# A nanobody against the UPF0235 protein KDC27_10895

An arginine sits on a loop at one edge of this site, between a lysine and a short strand, with helices alongside. The target is the UPF0235 protein KDC27_10895 from an Acidobacteriota bacterium, and the binder is a nanobody. All structures and binding outcomes here are computed, not measured.

Target sequence: MGRITLRVQPGAAKRRVAGKVGEEWKIAVTAPPVDGKANQASIELVAAVCGTAKSSVTLIAGATARRKVFEVEGKTPEELEASFRAAGTSLR

Starting nanobody: QVQLVESGGGLVQAGGSLRLSCAASGFTSSDYPVAWYRQAPGKEREWVAAISFSGGSTKYADSVKGRFTISRDNAKNTVYLQMNSLKPEDTAVYYCYVVIAEEYWGQGTQVTVSA

Predicted structure:
């Protein structure tokens, strides 16, 4: 199981992988930062970036913070970094 | 520009089969995970299946396991969803989905399963 720390921006216009802040990937979600909605939306985006089910992604730290730690079943840390690098590459 | 175009939907009787296609343009689909979602009238969009880079790993929602198969044809830059043993509860608009910096959705294709 691999872990990845992400910086999460709620309330954005579209879900996206927004590049790095320092050494950490930043993601944006459309859900507001209330009642765990941003956390759930983040889990869904992580699953999409990694090509897996949302049930394979667990938020293990940072439920109330901008920096959140996700654990992804069946992925190594290297695979997680590769997935976010691919998803974060602009085609233009 | 990134585009996803779904096709292959239609009306089918329960127990029947359909194959949906998601034709990708503006990017190489084998470089990204691609997912299928569906949305039934009055319900929230739900995840159905995903295929990883290179097509080696597939995942399915519990409600479709054993009946649906996601696959990829790299020569055609197309992702498929083979739907077998269809049930009325599979009735929905089906969308394909990818994240390349930002999220992209196809326009959707309607699947209607009659009793």
């Amino acid at each position: 199981m691999g872990r990845i720390t992400l910086r999460v921006q709620p309330g954005a216009a579209k879900r996206r992988v927004a590049g790095k802040v320092g050494e950490e990937w930043k993601i944006a979600v459309t859900a507001p930062p209330v009642d765990g909605k941003a956390n759930q939306a983040s889990i869904e985006l992580v699953a999409a970036v990694c090509g897996t089910a949302k049930s394979s992604v667990t938020l293990i730290a940072g439920a109330t913070a901008r920096r959140k730690v996700f654990e992804v079943e069946g992925k190594t840390p290297e695979e997680l970094e590769a997935s976010f690098r691919a998803a974060g590459t602009s085609l233009r | 520009q990134v585009q996803l175009v779904e096709s292959g939907g239609g009306l089918v009787q329960a127990g029947g089969s359909l194959r949906l296609s998601c034709a990708a343009s503006g990017f190489t689909s084998s470089d990204y995970p691609v997912a299928w979602y569906r949305q039934a009238p009055g319900k929230e969009r739900e995840w159905v299946a995903a295929i990883s880079f290179s097509g080696g790993s597939t995942k399915y929602a519990d409600s479709v396991k054993g009946r649906f198969t996601i696959s990829r044809d790299n020569a055609k830059n197309t992702v498929y969803l083979q739907m077998n043993s269809l049930k009325p509860e599979d009735t929905a608009v089906y969308y394909c989905y990818v994240v390349i910096a930002e999220e992209y959705w196809g326009q959707g294709t309607q699947v209607t399963v009659s009793a």

Numbering runs sequentially along each chain. At the start, the binder's Glu103 forms a salt bridge with that arginine, Arg15, and its Glu102 forms another with the target's Lys14. CDR1 and CDR2 lie against the helices and adjoining loop. Every swap is in the binder, and each candidate is compared with the baseline, the best design so far.

## CDR2 and the CDR3 tip

Are F53H and A101G together a gain, a loss or a wash? A predicted gain, and this candidate becomes the baseline. Phe53 rested on the target's Ser83, while His53 has no stable partner. Gly101 keeps alanine's backbone hydrogen bonds to the target's Val17 and Ala87, and the binder's Ala50 now reaches Thr52. These contacts do not reveal which swap helps.

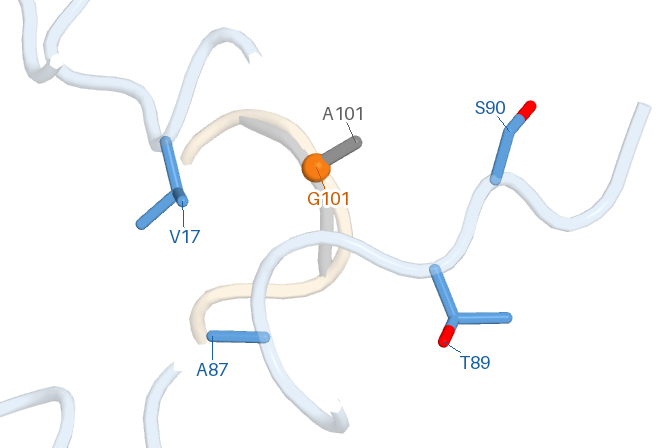
A101G beside target Val17, Ala87, Thr89 and Ser90, with the old side chain gray, the new one orange and target residues blue. Throughout, dashed lines are the polar contacts of just the one model drawn; the text follows the consensus of the predictions, so the two can differ.

Is H53L worth making? Probably not; binding is predicted to fall. Leucine touches the target's Ser83, which histidine did not, but the binder's Val99 loses Leu45 and Val49, and its Ala50 loses Thr52. The local contact seems to come at the expense of packing elsewhere.

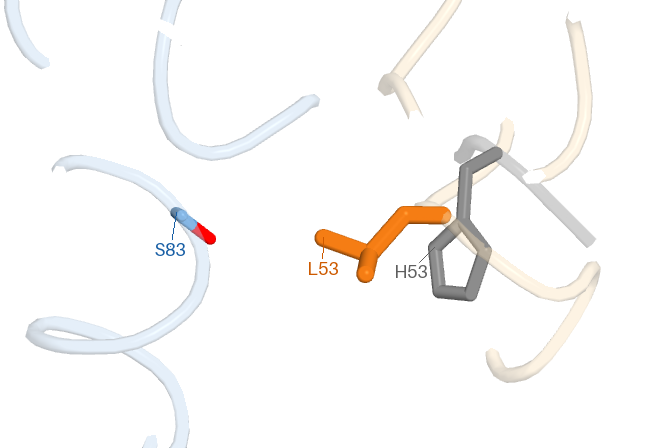
H53L beside target Ser83.

Is predicted binding lower or higher after E102M? Lower. Glu102 formed a salt bridge with the target's Lys14, whereas uncharged methionine only grazes Lys14, Arg15 and Arg16. So basic a stretch probably favors an acidic partner.

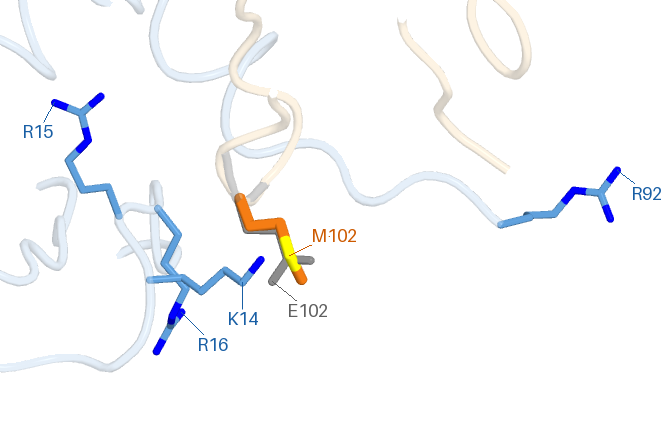
E102M beside target Lys14, Arg15, Arg16 and Arg92.

## CDR3 and its flanks

What do K59T, Y97V and G101R bring: gain, loss or wash? A large predicted loss, with no reliable binding pose. In the baseline, Lys59 lies on the target's Thr52, Tyr97 hydrogen-bonds to Arg15 and covers Ala48, and Gly101 makes the backbone bonds. Shorter side chains could forfeit contacts, and arginine brings bulk and positive charge near a basic stretch, but no single swap can be blamed.

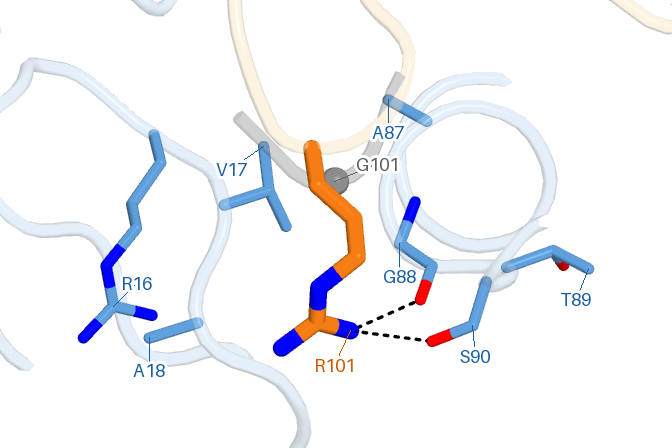
G101R beside target Arg16, Val17, Ala18 and residues Ala87 to Ser90.

Would F27H, I100M and E102T pay off? No; binding is predicted to fall sharply. Position 27 only brushes the target's Leu91 either way. Ile100 packed against that leucine, but methionine merely skims Ala87 and Thr89. Thr102 trades the Lys14 salt bridge for a hydrogen bond to the Arg15 backbone. Losing both a hydrophobic contact and a charge pair plausibly explains the drop.

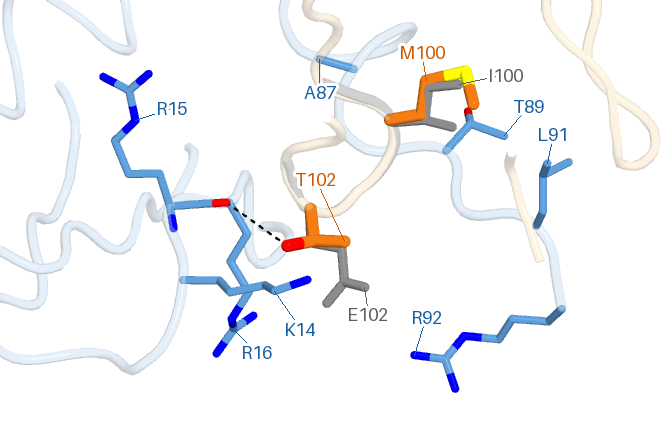
E102T and I100M near target Lys14, Arg15, Arg16, Ala87, Thr89 and Leu91.

Does G101A leave predicted binding lower or higher? Lower. The backbone bonds to the target's Val17 and Ala87 persist, but the methyl group adds no steady contact, and the binder's Tyr32 comes off Ala86. This suggests that glycine contributed to the first candidate's gain.

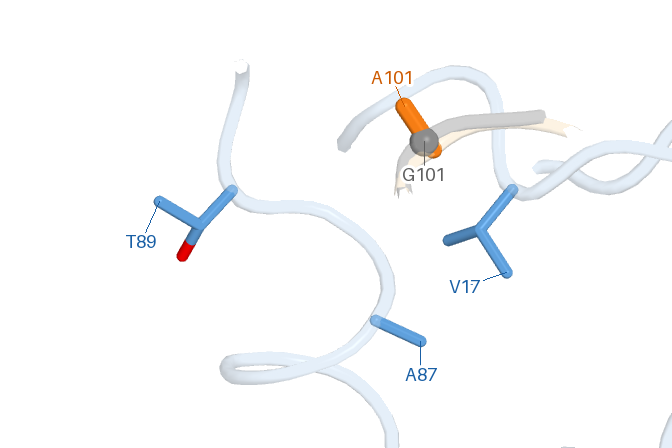
G101A beside target Val17, Ala87 and Thr89.

## CDR1 and CDR2 along the helices

Gain, loss or wash for P33N, S52N and G55D? A predicted gain, and all three are carried forward. Pro33 simply lay against the target's Gly51; Asn33 hydrogen-bonds to the Val49 backbone and to Ser83, a good use of an amide that can both donate and accept. Position 52 shifts its glancing contact from Gly51 to Lys75. Asp55, replacing a glycine with no partner, sits near the like-charged Glu79.

Elsewhere, the binder's Trp47 gains Gly51 and Thr52, and its His53 gains Ala82. Its Ala50 and Lys59 leave Thr52, and Tyr97 loses its bond to Arg15. Asn33 is the most plausible contributor, though it is not tested alone.

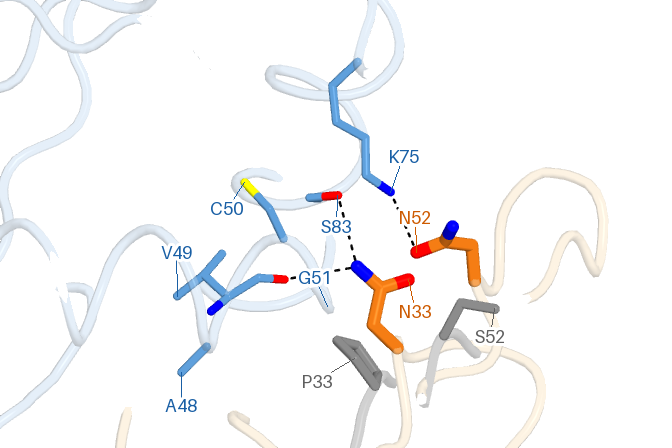
P33N and S52N near target Ala48 to Gly51, Lys75 and Ser83.

Are N33S and K59R worthwhile? Probably not, as weaker binding is predicted. The shorter serine bonds to the backbone of the target's Gly51 instead of linking Val49 and Ser83. Arg59 rests on Thr52, where lysine had been lying on Lys75. The binder's Glu102 gains Arg16, while its Trp47 loses Gly51. Asparagine's reach may be what is missed.

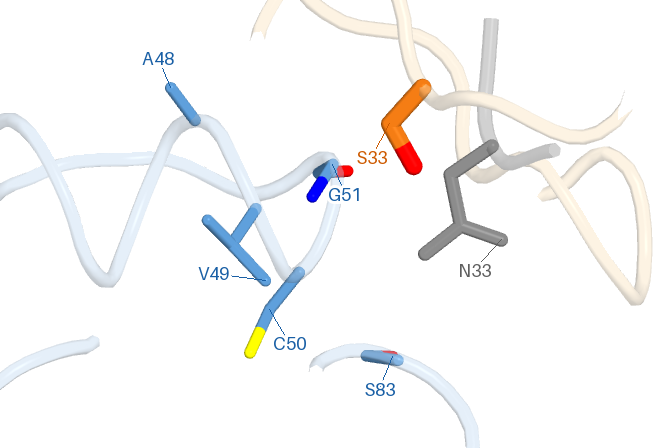
N33S beside target Ala48 to Gly51 and Ser83.

After N33D and E103D, is predicted binding lower or higher? Much lower, and no dependable pose emerges. Aspartate lacks the amide hydrogens with which Asn33 can donate to the target's Val49 carbonyl. Asp103 keeps its charge but is a carbon shorter than the glutamate that paired with Arg15. Either change could be responsible.

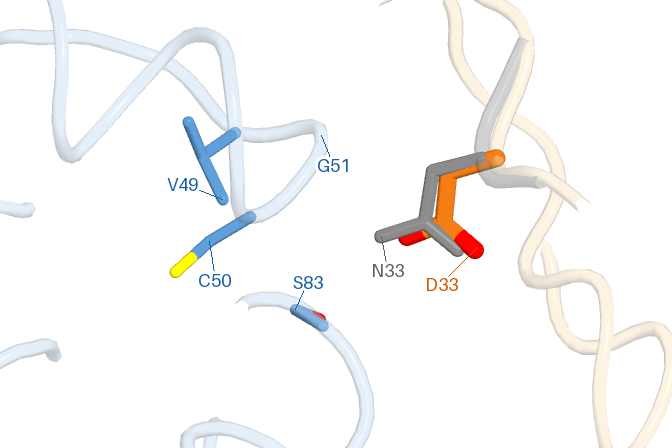
N33D overlaid on the baseline's pose, beside target Val49, Cys50, Gly51 and Ser83.

## The helix faces and the rim

Do H53M, Y97F and V99F add up to a gain, a loss or a wash? A predicted loss. His53 now lies on the target's Ala82 and Ala86, but methionine finds no lasting contact. Phe97 covers Ala48 as tyrosine did. Val99 touched Val49 and Ala87; phenylalanine spreads across Arg15, Arg16, Val17, Leu45 and Val49.

The binder's Asn33 gains Gly51 and its Tyr104 gains Leu91, but Asn33 loses its Ser83 bond, Tyr32 leaves Ala86 and Lys59 leaves Lys75. The larger ring may pry neighboring contacts apart, although the histidine's removal could also account for the result.

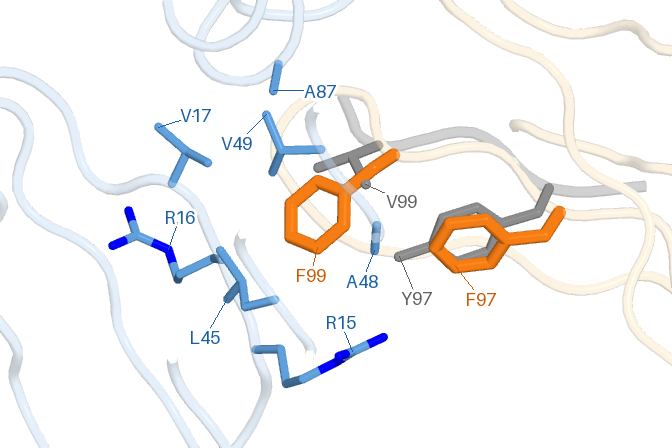
V99F and Y97F near target Arg15 to Val17, Leu45, Ala48, Val49 and Ala87.

Is there a case for K59Y with V99Y? Not for binding, which is predicted to fall steeply, without a trustworthy pose. Rigid rings replace the flexible lysine against the target's Lys75 and the compact valine against Val49 and Ala87. Tyr99 may crowd that hydrophobic patch or bury its hydroxyl, but the two swaps cannot be separated.

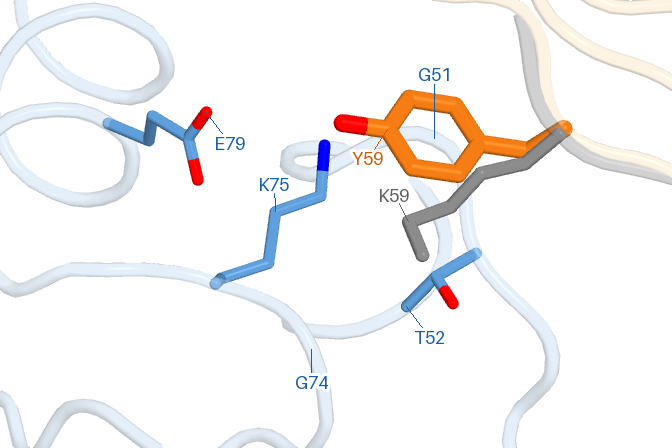
K59Y overlaid on the baseline's pose, beside target Gly51, Thr52, Gly74, Lys75 and Glu79.

On the current baseline, does H53L lower or raise predicted binding? It lowers it. Leucine gives up histidine's packing on the target's Ala82 and Ala86, and the binder's Trp47 loses Gly51. Asn33 picks up Cys50 and Gly51, and Tyr97 regains its Arg15 bond, evidently without compensating. Histidine beats leucine in both settings, though the contacts offer no common explanation.

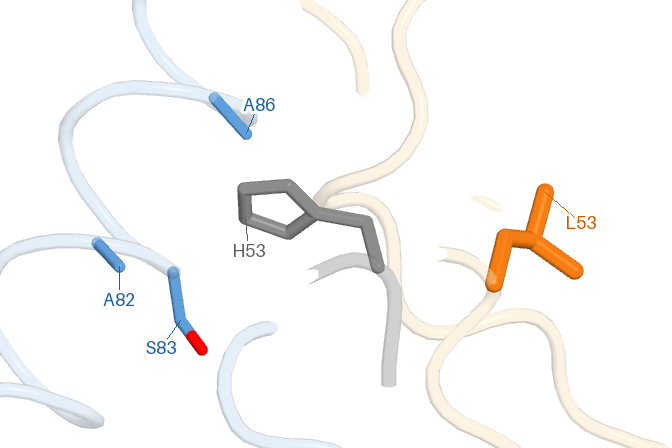
H53L beside target Ala82, Ser83 and Ala86.

Is S29I a gain, a loss or a wash? A predicted wash, so serine stays. Neither residue at this CDR1 position holds a contact with the target, leaving the extra hydrophobic surface nothing to pack against.

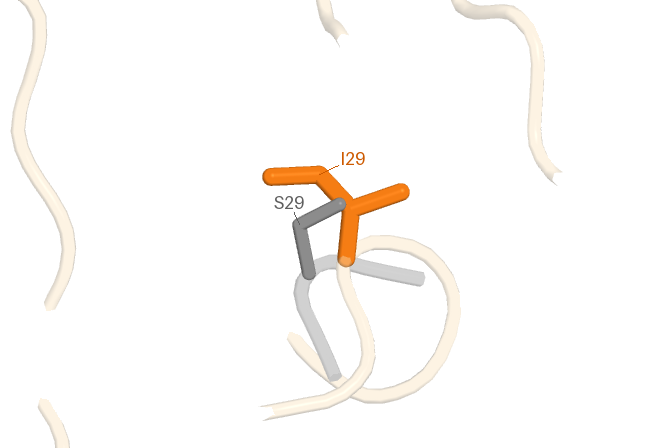
S29I, with no target residue near enough to draw.

Are Y32F, K59M and E102R worth adopting? No; a large drop in binding is predicted, and the pose becomes uncertain. Tyr32, which lay on the target's Ala86, loses its hydroxyl, and Lys59, beside Lys75, loses its charge. Arg102 puts a positive charge where glutamate paired with Lys14. That reversal is the likeliest culprit, given the earlier loss with E102M alone.

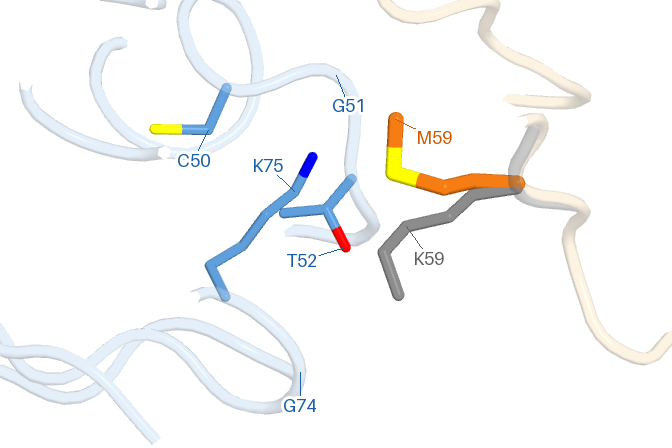
K59M overlaid on the baseline's pose, beside target Cys50 to Thr52, Gly74 and Lys75.

## CDR3 between strand and helix

Is predicted binding lower or higher with G101V? Higher, and valine joins the baseline. It retains the backbone bonds to the target's Val17 and Ala87 and adds packing on Ser90, while the binder's Lys59 regains Thr52. Valine suits an extended backbone, and its branched side chain reaches a surface that alanine did not. That may explain why it improves on glycine where alanine, in an earlier baseline, fell short.

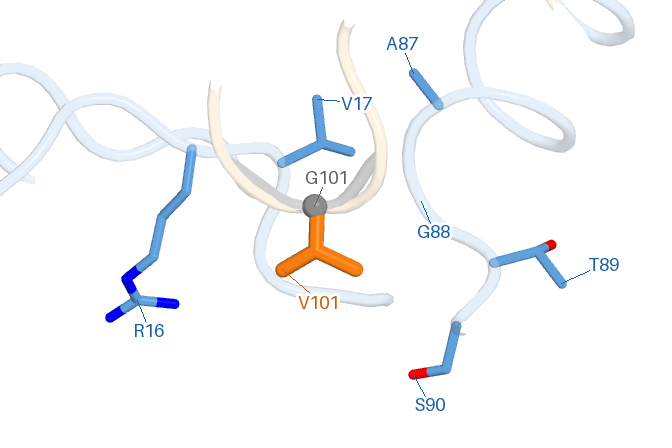
G101V beside target Arg16, Val17 and Ala87 to Ser90.

How do S54G and V101G come out: gain, loss or wash? A large predicted loss. Gly101 keeps the backbone bonds but surrenders the target's Ser90. Position 54 has no steady contact either way, and the binder's Asp55 no longer sits close to Glu79. Removing valine probably explains part of the drop; a second consecutive change toward glycine's flexibility, in CDR2, may add to it.

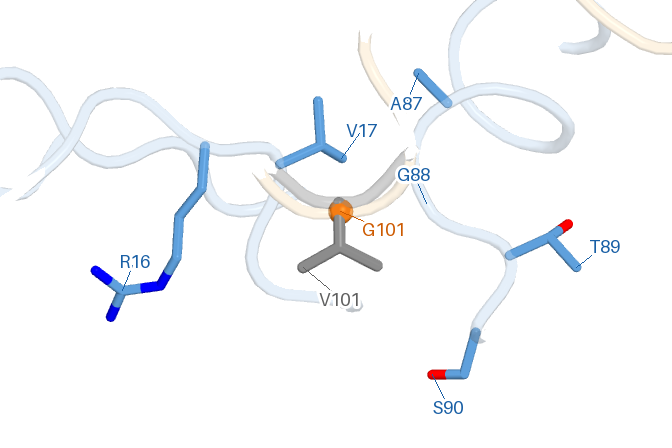
V101G beside target Arg16, Val17 and Ala87 to Ser90.

Would Y97L with V101T be worth it? No; binding is predicted to weaken greatly, and no pose is convincing. Leucine removes the ring lying on the target's Ala48. Threonine resembles valine in shape but puts a hydroxyl in place of a methyl near Ser90. Either could disturb CDR3.

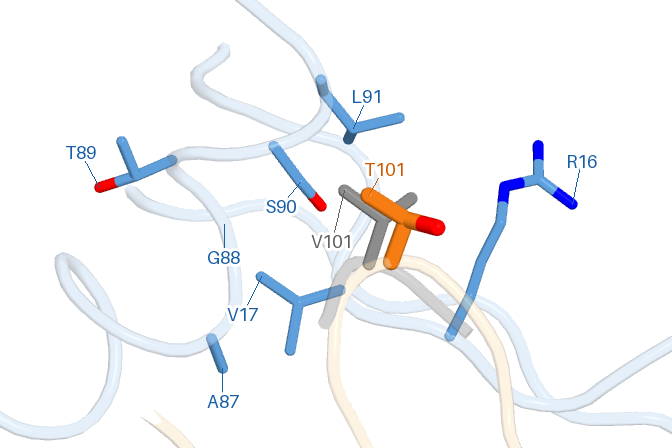
V101T beside target Arg16, Val17 and Ala87 to Leu91.

## What this target wants

The best design overall is the G101V candidate, which differs from the start by P33N, S52N, F53H, G55D and A101V. It is predicted to bind far better than the starting nanobody, with a confidently modelled interface.

Final sequence: QVQLVESGGGLVQAGGSLRLSCAASGFTSSDYNVAWYRQAPGKEREWVAAINHSDGSTKYADSVKGRFTISRDNAKNTVYLQMNSLKPEDTAVYYCYVVIVEEYWGQGTQVTVSA

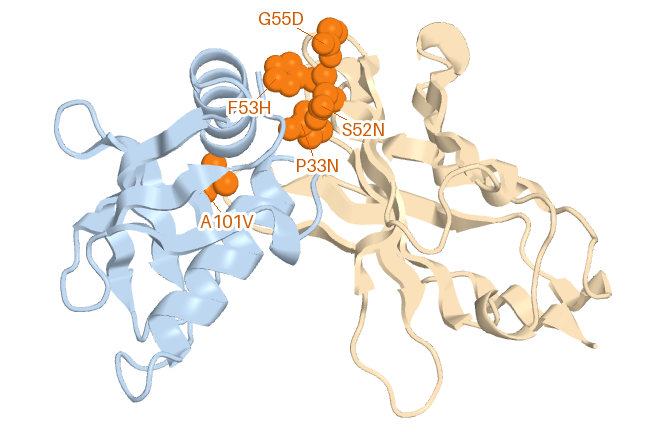
The final complex, with the target pale blue, the binder pale orange and side chains that differ from the start as orange spheres.

The predictions favor a CDR3 that hydrogen-bonds through the backbone of position 101 to the target's Val17 and Ala87, with valine there to reach Ser90. They favor glutamate at 102 for Lys14 and, on evidence from combined swaps only, glutamate at 103 for Arg15. Similar evidence supports Tyr97 on Ala48, a compact Val99 on Val49 and Ala87, and Ile100 on Leu91.

Along the helices, they favor Asn33 linking the target's Val49 and Ser83, and His53 over Ala82 and Ala86. The binder's Tyr32, Trp47 and Lys59 complete the packing. Asp55 is carried along, but its closeness to the target's Glu79 is not shown to help.

The predictions argue against leucine at 53 and against removing the acid at 102. Aromatic rings at 99, smaller residues at 97 and replacements for Lys59 appear only in combinations predicted to bind more weakly, so they warrant caution. Extra hydrophobic bulk at 29, out of the target's reach, brings no expected benefit.